# Varying an antibody against chemosensory protein 5

The target is chemosensory protein 5 isoform X1 from bees of the subfamily Apinae, possibly just one domain of it.

Target sequence: LQPNDCKLTFDFSISIDDRPYVQKQLHCILDRGHCDVIGKKIKELLPEVLNNHCNRCTSRQIGIANTLIPFMQQNYPYEWQLILRRYKIMKYY

Starting antibody Fv: VH: QVQLLQGGAGLLKPSETLSLTCAVYGGSISDYYWSWIRQPPGKGLEWIGEINPSGITSYNPSLESRISISVDTSKNQVFLRVRFVTAADTAVYFCSGLYMGLEEEEYSRIWGQGTMVTVSS VL: DIVMTQSPLSLPVTPGEPASISCRSSQSYSLGNSPGNPVWYLQKPGQAPHLLIYLDSRRASGVPGRFSGSGSGTDFTLKISRVEVEDVGVYYCMQLLVFSATFGQGTKLEIK

Folding the sequences together gives this model.
Amino acid sequence: LQPNDCKLTFDFSISIDDRPYVQKQLHCILDRGHCDVIGKKIKELLPEVLNNHCNRCTSRQIGIANTLIPFMQQNYPYEWQLILRRYKIMKYY
Amino acid sequence: QVQLLQGGAGLLKPSETLSLTCAVYGGSISDYYWSWIRQPPGKGLEWIGEINPSGITSYNPSLESRISISVDTSKNQVFLRVRFVTAADTAVYFCSGLYMGLEEEEYSRIWGQGTMVTVSS
Amino acid sequence: DIVMTQSPLSLPVTPGEPASISCRSSQSYSLGNSPGNPVWYLQKPGQAPHLLIYLDSRRASGVPGRFSGSGSGTDFTLKISRVEVEDVGVYYCMQLLVFSATFGQGTKLEIK
Repeated sequence: LQPNDCKLTFDFSISIDDRPYVQKQLHCILDRGHCDVIGKKIKELLPEVLNNHCNRCTSRQIGIANTLIPFMQQNYPYEWQLILRRYKIMKYY
Repeated sequence: QVQLLQGGAGLLKPSETLSLTCAVYGGSISDYYWSWIRQPPGKGLEWIGEINPSGITSYNPSLESRISISVDTSKNQVFLRVRFVTAADTAVYFCSGLYMGLEEEEYSRIWGQGTMVTVSS
Repeated sequence: DIVMTQSPLSLPVTPGEPASISCRSSQSYSLGNSPGNPVWYLQKPGQAPHLLIYLDSRRASGVPGRFSGSGSGTDFTLKISRVEVEDVGVYYCMQLLVFSATFGQGTKLEIK
């Protein structure tokens, strides 16, 4: 379990420093390109993270979100705006 | 180039429902965030609301209880309804499409020429 | 709710002189929710508005280089380095948020 967790976390960290890889995932997430397995999982998770405070997330998914969201806000603010505007639901409650 | 053609009733009585259409030519309705914006005579612009490509709507809180925005992708049209109109709803109504591409320079906003709506007193 | 306040509301300018329009937001953005604001529009007499400045300081296609936008926090400025007669009209700042948008009151630029 630890090798898989370390590898996934490590791969994820490397990938967010790789602008072409981030752009590939953004094309997937915004329905403008092909989705690999990781892209599909991110798309499935985005509504829960953005609209339900990650209440149904695993501890690992919470950790990933807590790393990725600030990174996106700081380094990809335009692209983060696109994600919010596509996936976030207006609150009435 | 994408062009917008506005239609709908221009003269209404109080308490009626305003219904406006915005026909989209030369592009896909699905690529845009569609907004309605109004301008009372001699006054500034007021944002009414928006519908995103996923069909999620957002409305000006002061109007929220009376408005709905929808799209018909088969007809490539955007709609606005405003219920229970009063003289305060007299304005030029614009439909507007925001394109936000994957690159920052692929950002543009197109506007219809507006529809004058008058609500009699 | 956010209020966008423009200053001045009326701006008479001699052609060739610079102009500056202030826009102030009643609230700072929450972290990471709405980068790239405000957006600036010009509405020339008898026309629909058109985009001038987006994503803080980017000029829209066809907008002359004499237009620039700047600012941070709650204070934003549109500058015209040298006003031309064709620049007359009403300038609006707008804050575009995820669930809402708010226009300023407008600044009418006119030739003295």

The site is largely helical, spanning target residues 78–90 and a patch around H27, L30 and R32. Binder residues are labelled HC (heavy chain) or LC (light chain) and numbered sequentially along each chain; unlabelled residues are the target's. All structures and binding effects here are computed from models, not measured.

## HC E103→V, E104→P and Y107→N

In CDR-H3, HC E104 rests on Y78, HC E103 grazes it, and HC Y107 has no steady contact. Grafting these replacements onto the starting design loosens its predicted grip. The mutant has no reliable pose, so the cause is unclear.

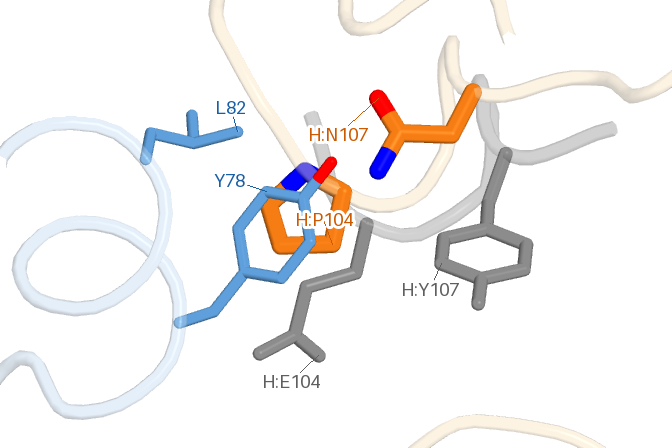
HC E104→P and Y107→N overlaid on the earlier pose near Y78 and L82, with old side chains gray, new ones orange and target residues blue. Only one of the repeated predictions is pictured each time, with dashes for its possible hydrogen bonds; a bond that most other predictions lack is treated as absent in the text.

## HC Y33→F, S58→N and Y99→L

HC Y33 packs against R85, HC S58 brushes M90, and HC Y99 hydrogen-bonds to R32. For this mutant, predicted binding is about steady, and the starting design stays. HC F33 still meets R85, suggesting that the ring matters more than the hydroxyl. HC N58 remains peripheral, and HC L99 only skims R32.

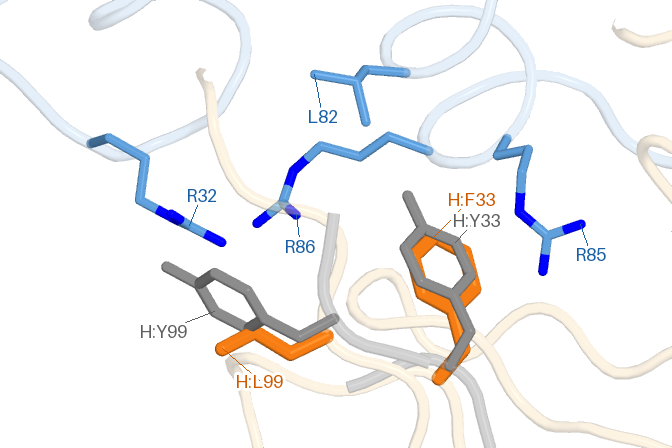
HC Y33→F and Y99→L beside R32, R85 and R86.

## HC S54→R, LC G32→L and S34→L

HC S54 hydrogen-bonds to the R86 backbone, while LC G32 and LC S34 graze Q73 and Q81, respectively. If you make these replacements, predicted binding goes up, giving a new best design so far. HC R54 lies along R86 and Y87, LC L34 packs against Q81, and LC L32 has no steady partner. The added packing may outweigh the lost bond and the like charge of K43 near HC R54.

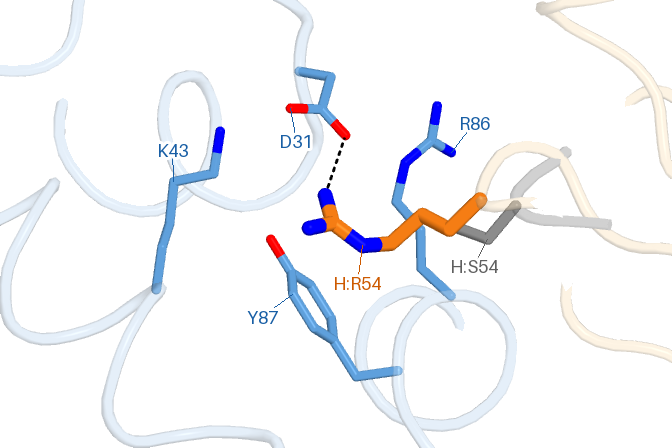
HC S54→R with K43, R86 and Y87.

## HC R109→D, LC L96→H and L97→G

LC L96 and LC L97 hydrogen-bond to R85 through their backbones, and LC L96 also packs against it. HC R109 has no stable target contact. This mutant is dropped, as it is predicted to bind worse. Its placement is too uncertain to reveal why.

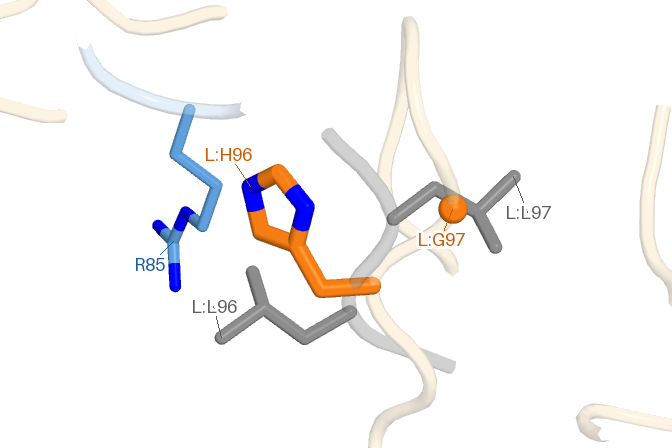
LC L96→H and L97→G near R85.

## HC E103→R, LC D56→A and L96→H

HC E103 brushes Y78, LC D56 has no steady partner, and LC L96 holds R85. Built from the best design so far, this mutant is the weaker predicted binder. LC H96 hardly reaches R85, while HC R103 and LC A56 add nothing. LC L34 shifts from Q81 to R85, and HC M100 leaves Y78, suggesting a less snug fit.

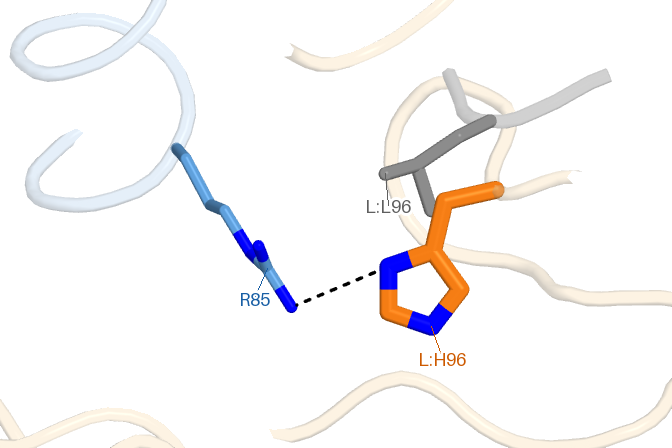
LC L96→H beside R85.

## HC G101→N, LC L97→F and F99→K

The backbones of HC G101 and LC L97 bond to Y78 and R85, respectively, and LC F99 covers K88, I89 and M90. Grafting in these replacements greatly loosens the predicted grip. No dependable pose emerges, but lysine plausibly suits a greasy patch beside K88 poorly.

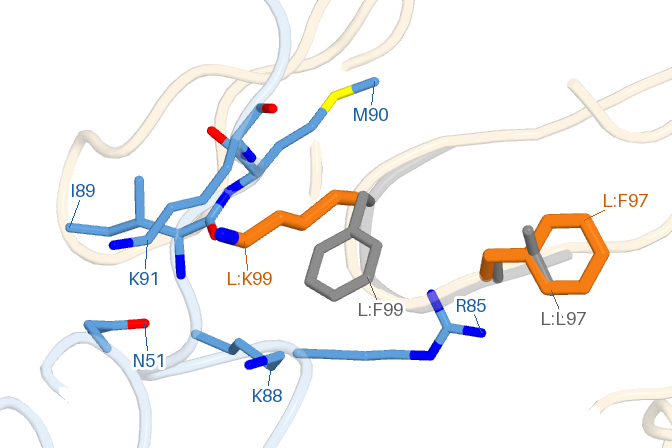
LC F99→K and L97→F overlaid on the earlier pose near R85, K88, I89 and M90.

## HC M100→Y and LC V98→Y

HC M100 nestles among Y78, Q81, L82 and R85, its backbone bonded to R32. LC V98 touches L84. For this pair, predicted binding is much lower. The model cannot place the mutant with confidence; rigid rings may crowd spaces that suit aliphatic side chains.

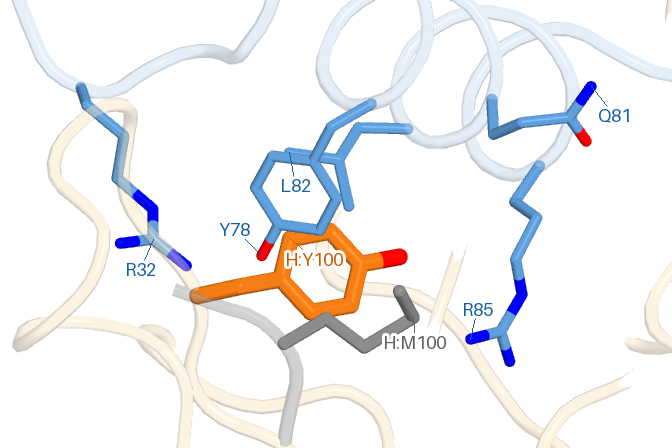
HC M100→Y among R32, Y78, Q81, L82 and R85.

## HC Y33→I, Y59→F and LC F99→Y

HC Y33 leans on R85, HC Y59 skims M90 and Y92, and LC F99 covers K88 through M90. If you make these replacements, predicted binding goes down sharply, and the pose is unresolved. Losing the flat ring against R85 could matter, as could adding a hydroxyl at LC 99.

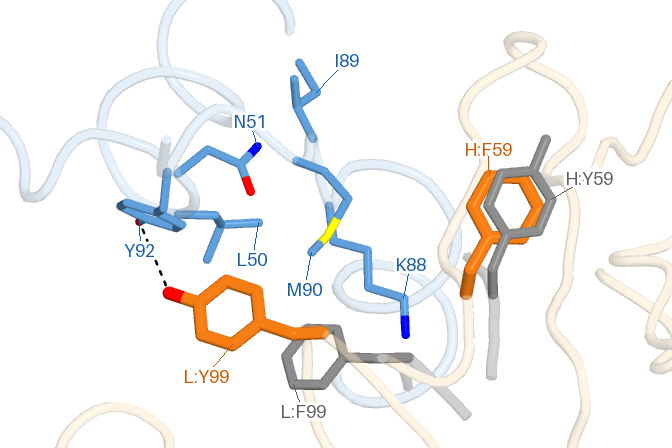
LC F99→Y and HC Y59→F near K88, I89, M90 and Y92.

## HC Y33→W, R54→F and M100→T

HC Y33 contacts R85, HC R54 lies along R86 and Y87, and HC M100 fills the space by Y78 and L82. This mutant is discarded, with far worse predicted binding and no trustworthy pose. Threonine may lack methionine's reach, though either new ring could also be responsible.

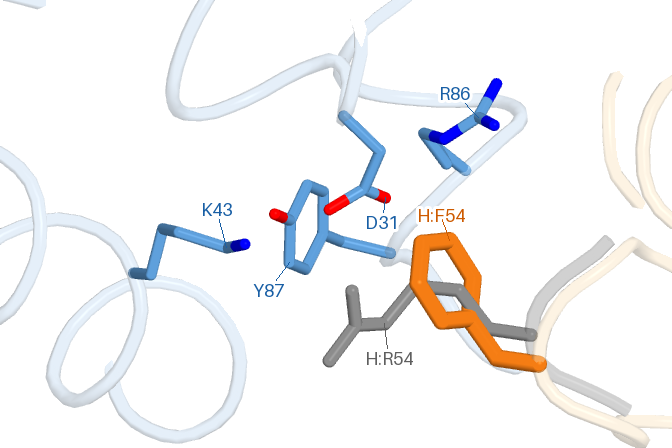
HC R54→F overlaid on the earlier pose near K43, R86 and Y87.

## HC I56→E and M100→K

HC I56 packs against Y87 and I89, and HC M100 sits between Y78, L82 and R85. This mutant is a much weaker predicted binder than the best design so far. Its pose is uncertain, but both replacements put charge into hydrophobic contacts, where shedding water is likely costly.

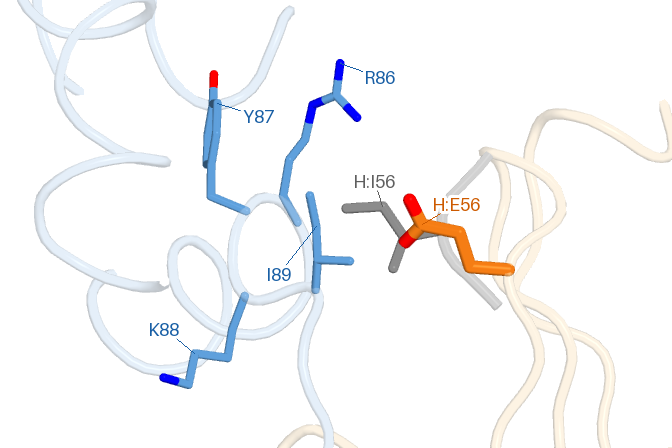
HC I56→E beside Y87 and I89.

## HC E104→P and LC L96→H

HC E104 rests on Y78, and LC L96 holds R85 through packing and a backbone bond. Grafting in this pair improves the predicted grip, and it becomes the best design so far. HC P104 still meets Y78 and may stiffen the loop. LC H96 keeps both contacts and adds a side-chain hydrogen bond to R85. Each replacement appeared earlier in a losing combination, so accompanying changes evidently matter.

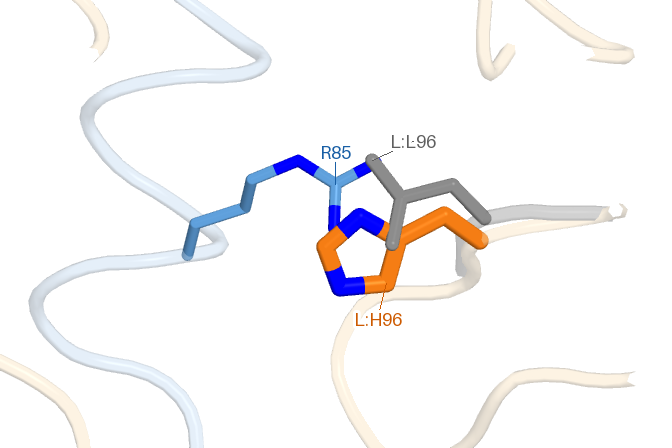
LC L96→H with R85.

## HC Y33→W, N52→H and G101→D

HC Y33 packs against R85, HC N52 bonds to the R85 and R86 backbone, and the HC G101 backbone bonds to Y78. For this mutant, predicted binding is far lower. No firm pose is found; three larger residues may disturb these close contacts.

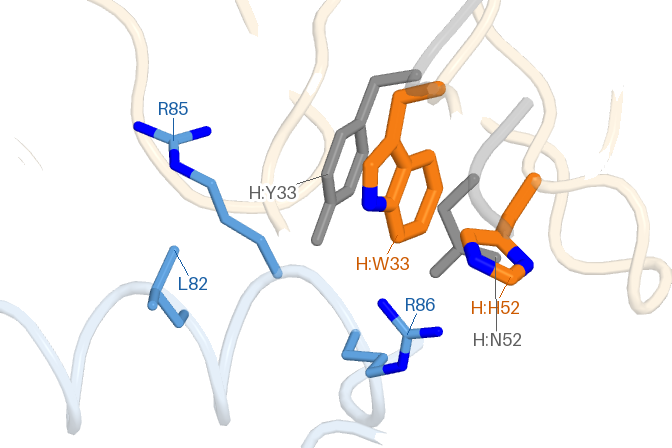
HC Y33→W and N52→H overlaid on the earlier pose near L82, R85 and R86.

## HC Y99→R, L102→F and LC H96→E

HC Y99 bonds to and packs against R32, HC L102 touches H27, L30 and R32, and LC H96 grips R85. If you make these replacements, predicted binding falls steeply. LC E96 and HC E50 form salt bridges with R85, but HC R109 now brings a like charge near it, and LC L97 loses its bond. Neither HC R99 nor HC F102 holds R32. These losses apparently outweigh the new charge pairs.

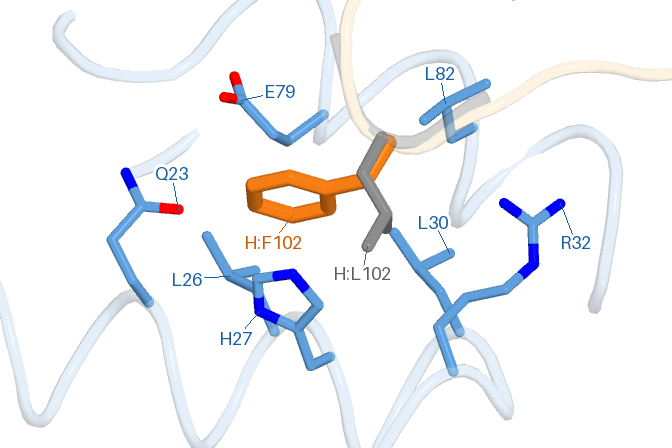
HC L102→F near H27, L30 and R32.

## LC L55→V, H96→A and L97→M

LC L55 packs against Y78, while LC H96 and LC L97 hydrogen-bond to R85. This mutant is set aside, with weaker predicted binding. LC V55 and LC M97 lack steady contacts, and LC A96 scarcely touches R85. A new salt bridge from HC E50 to R85 seems insufficient compensation.

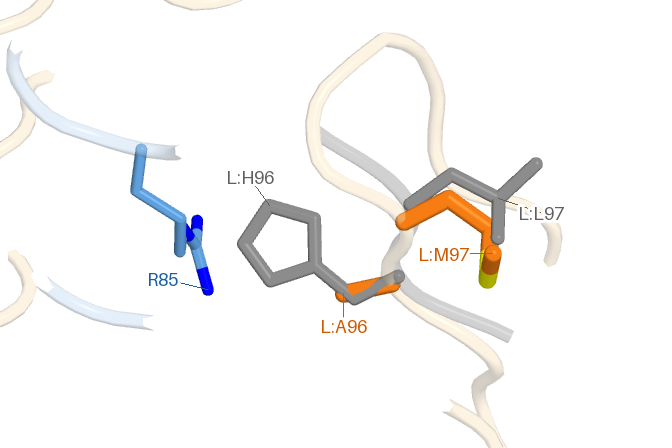
LC H96→A and L97→M beside R85.

## LC N33→E, L97→G and V98→I

LC N33 hydrogen-bonds to Q73, the LC L97 backbone bonds to R85, and LC V98 touches L84, R85 and K88. Built from the best design so far, this mutant is the stronger predicted binder and takes its place. LC E33 packs against L84 and K88 and forms a salt bridge with K88, a plausible source of the gain. LC G97 keeps the backbone bond, which needs no side chain, and LC I98 retains L84 and K88.

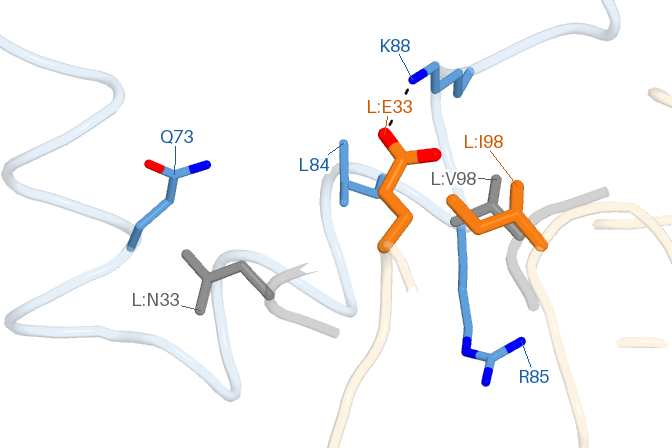
LC V98→I and N33→E with Q73, L84, R85 and K88.

## HC G101→P and LC H96→E

HC G101 and LC H96 make backbone bonds to Y78 and R85, respectively, and the histidine also packs against R85. Grafting in this pair loosens the predicted grip. Both bonds survive, but LC E96 neither packs against R85 nor forms a salt bridge. HC M100 loses its bond to R32 and LC E33 releases K88, so the cost may lie partly beyond the replaced positions.

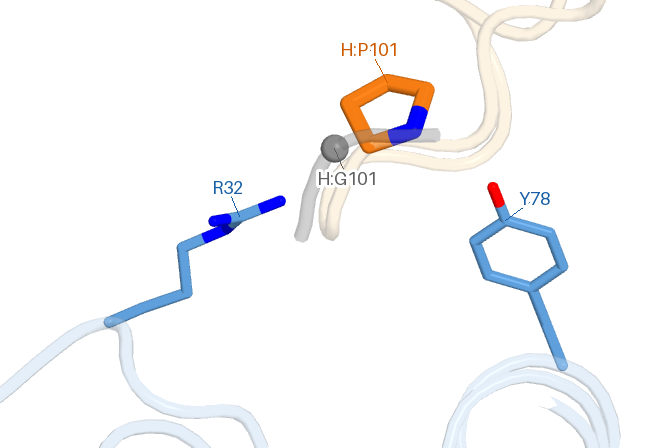
HC G101→P near R32 and Y78.

## HC I56→L, LC L55→D and F99→L

HC I56 touches I89, LC L55 meets Y78, and LC F99 covers K88 through M90. For this mutant, predicted binding is much lower, with no convincing pose. A charge against Y78 and the loss of the LC 99 ring are both possible causes.

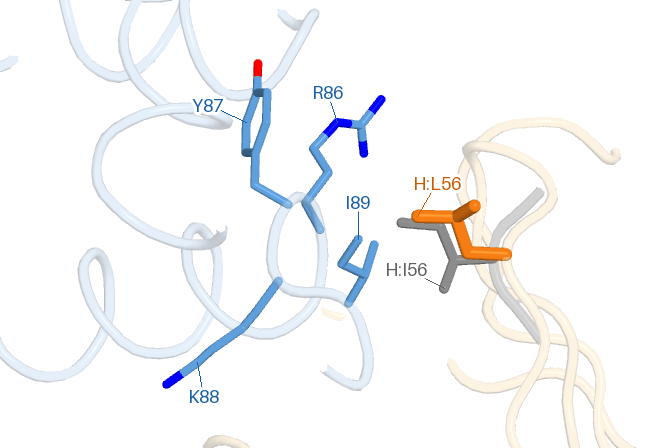
HC I56→L overlaid on the earlier pose near Y87 and I89.

## What this target wants

The best design overall carries HC S54→R and E104→P, with LC G32→L, N33→E, S34→L, L96→H, L97→G and V98→I. It is predicted to bind far better than the start, with moderate confidence in the modelled interface.

Final sequences: VH: QVQLLQGGAGLLKPSETLSLTCAVYGGSISDYYWSWIRQPPGKGLEWIGEINPRGITSYNPSLESRISISVDTSKNQVFLRVRFVTAADTAVYFCSGLYMGLEPEEYSRIWGQGTMVTVSS VL: DIVMTQSPLSLPVTPGEPASISCRSSQSYSLLELPGNPVWYLQKPGQAPHLLIYLDSRRASGVPGRFSGSGSGTDFTLKISRVEVEDVGVYYCMQHGIFSATFGQGTKLEIK

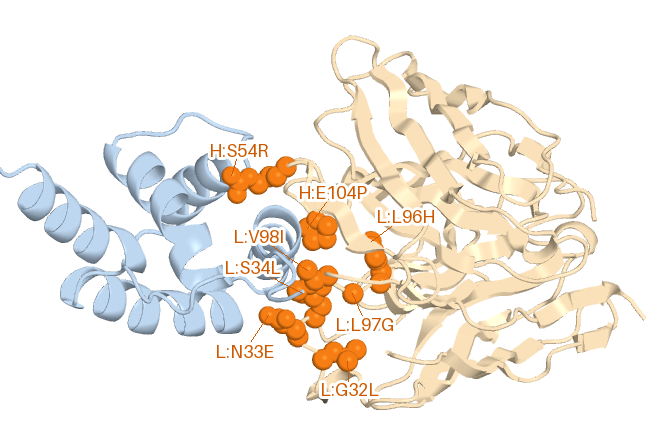
The final complex, with the target pale blue, the binder pale orange and side chains that differ from the start as orange spheres.

Replacements always came in groups, so individual preferences are inferences. The predictions favor surrounding R85 with tyrosine or phenylalanine at HC 33, histidine at LC 96, and hydrogen bonds from HC N52 and the LC 96–97 backbone.

They also favor fitted nonpolar contacts: flexible HC M100 by Y78 and L82, HC P104 and LC L55 on Y78, HC L102 by H27 and L30, HC I56 on I89, and LC F99 across K88 through M90. LC L34 and LC I98 cover L84. Toward the edges, long HC R54 lies along R86 and Y87, and acidic LC E33 pairs with K88.

The predictions argue against charge in the hydrophobic contacts, against replacing HC M100, HC G101 or LC F99, and against trading the packing and hydrogen bonds around R85 and R32 for a salt bridge to R85.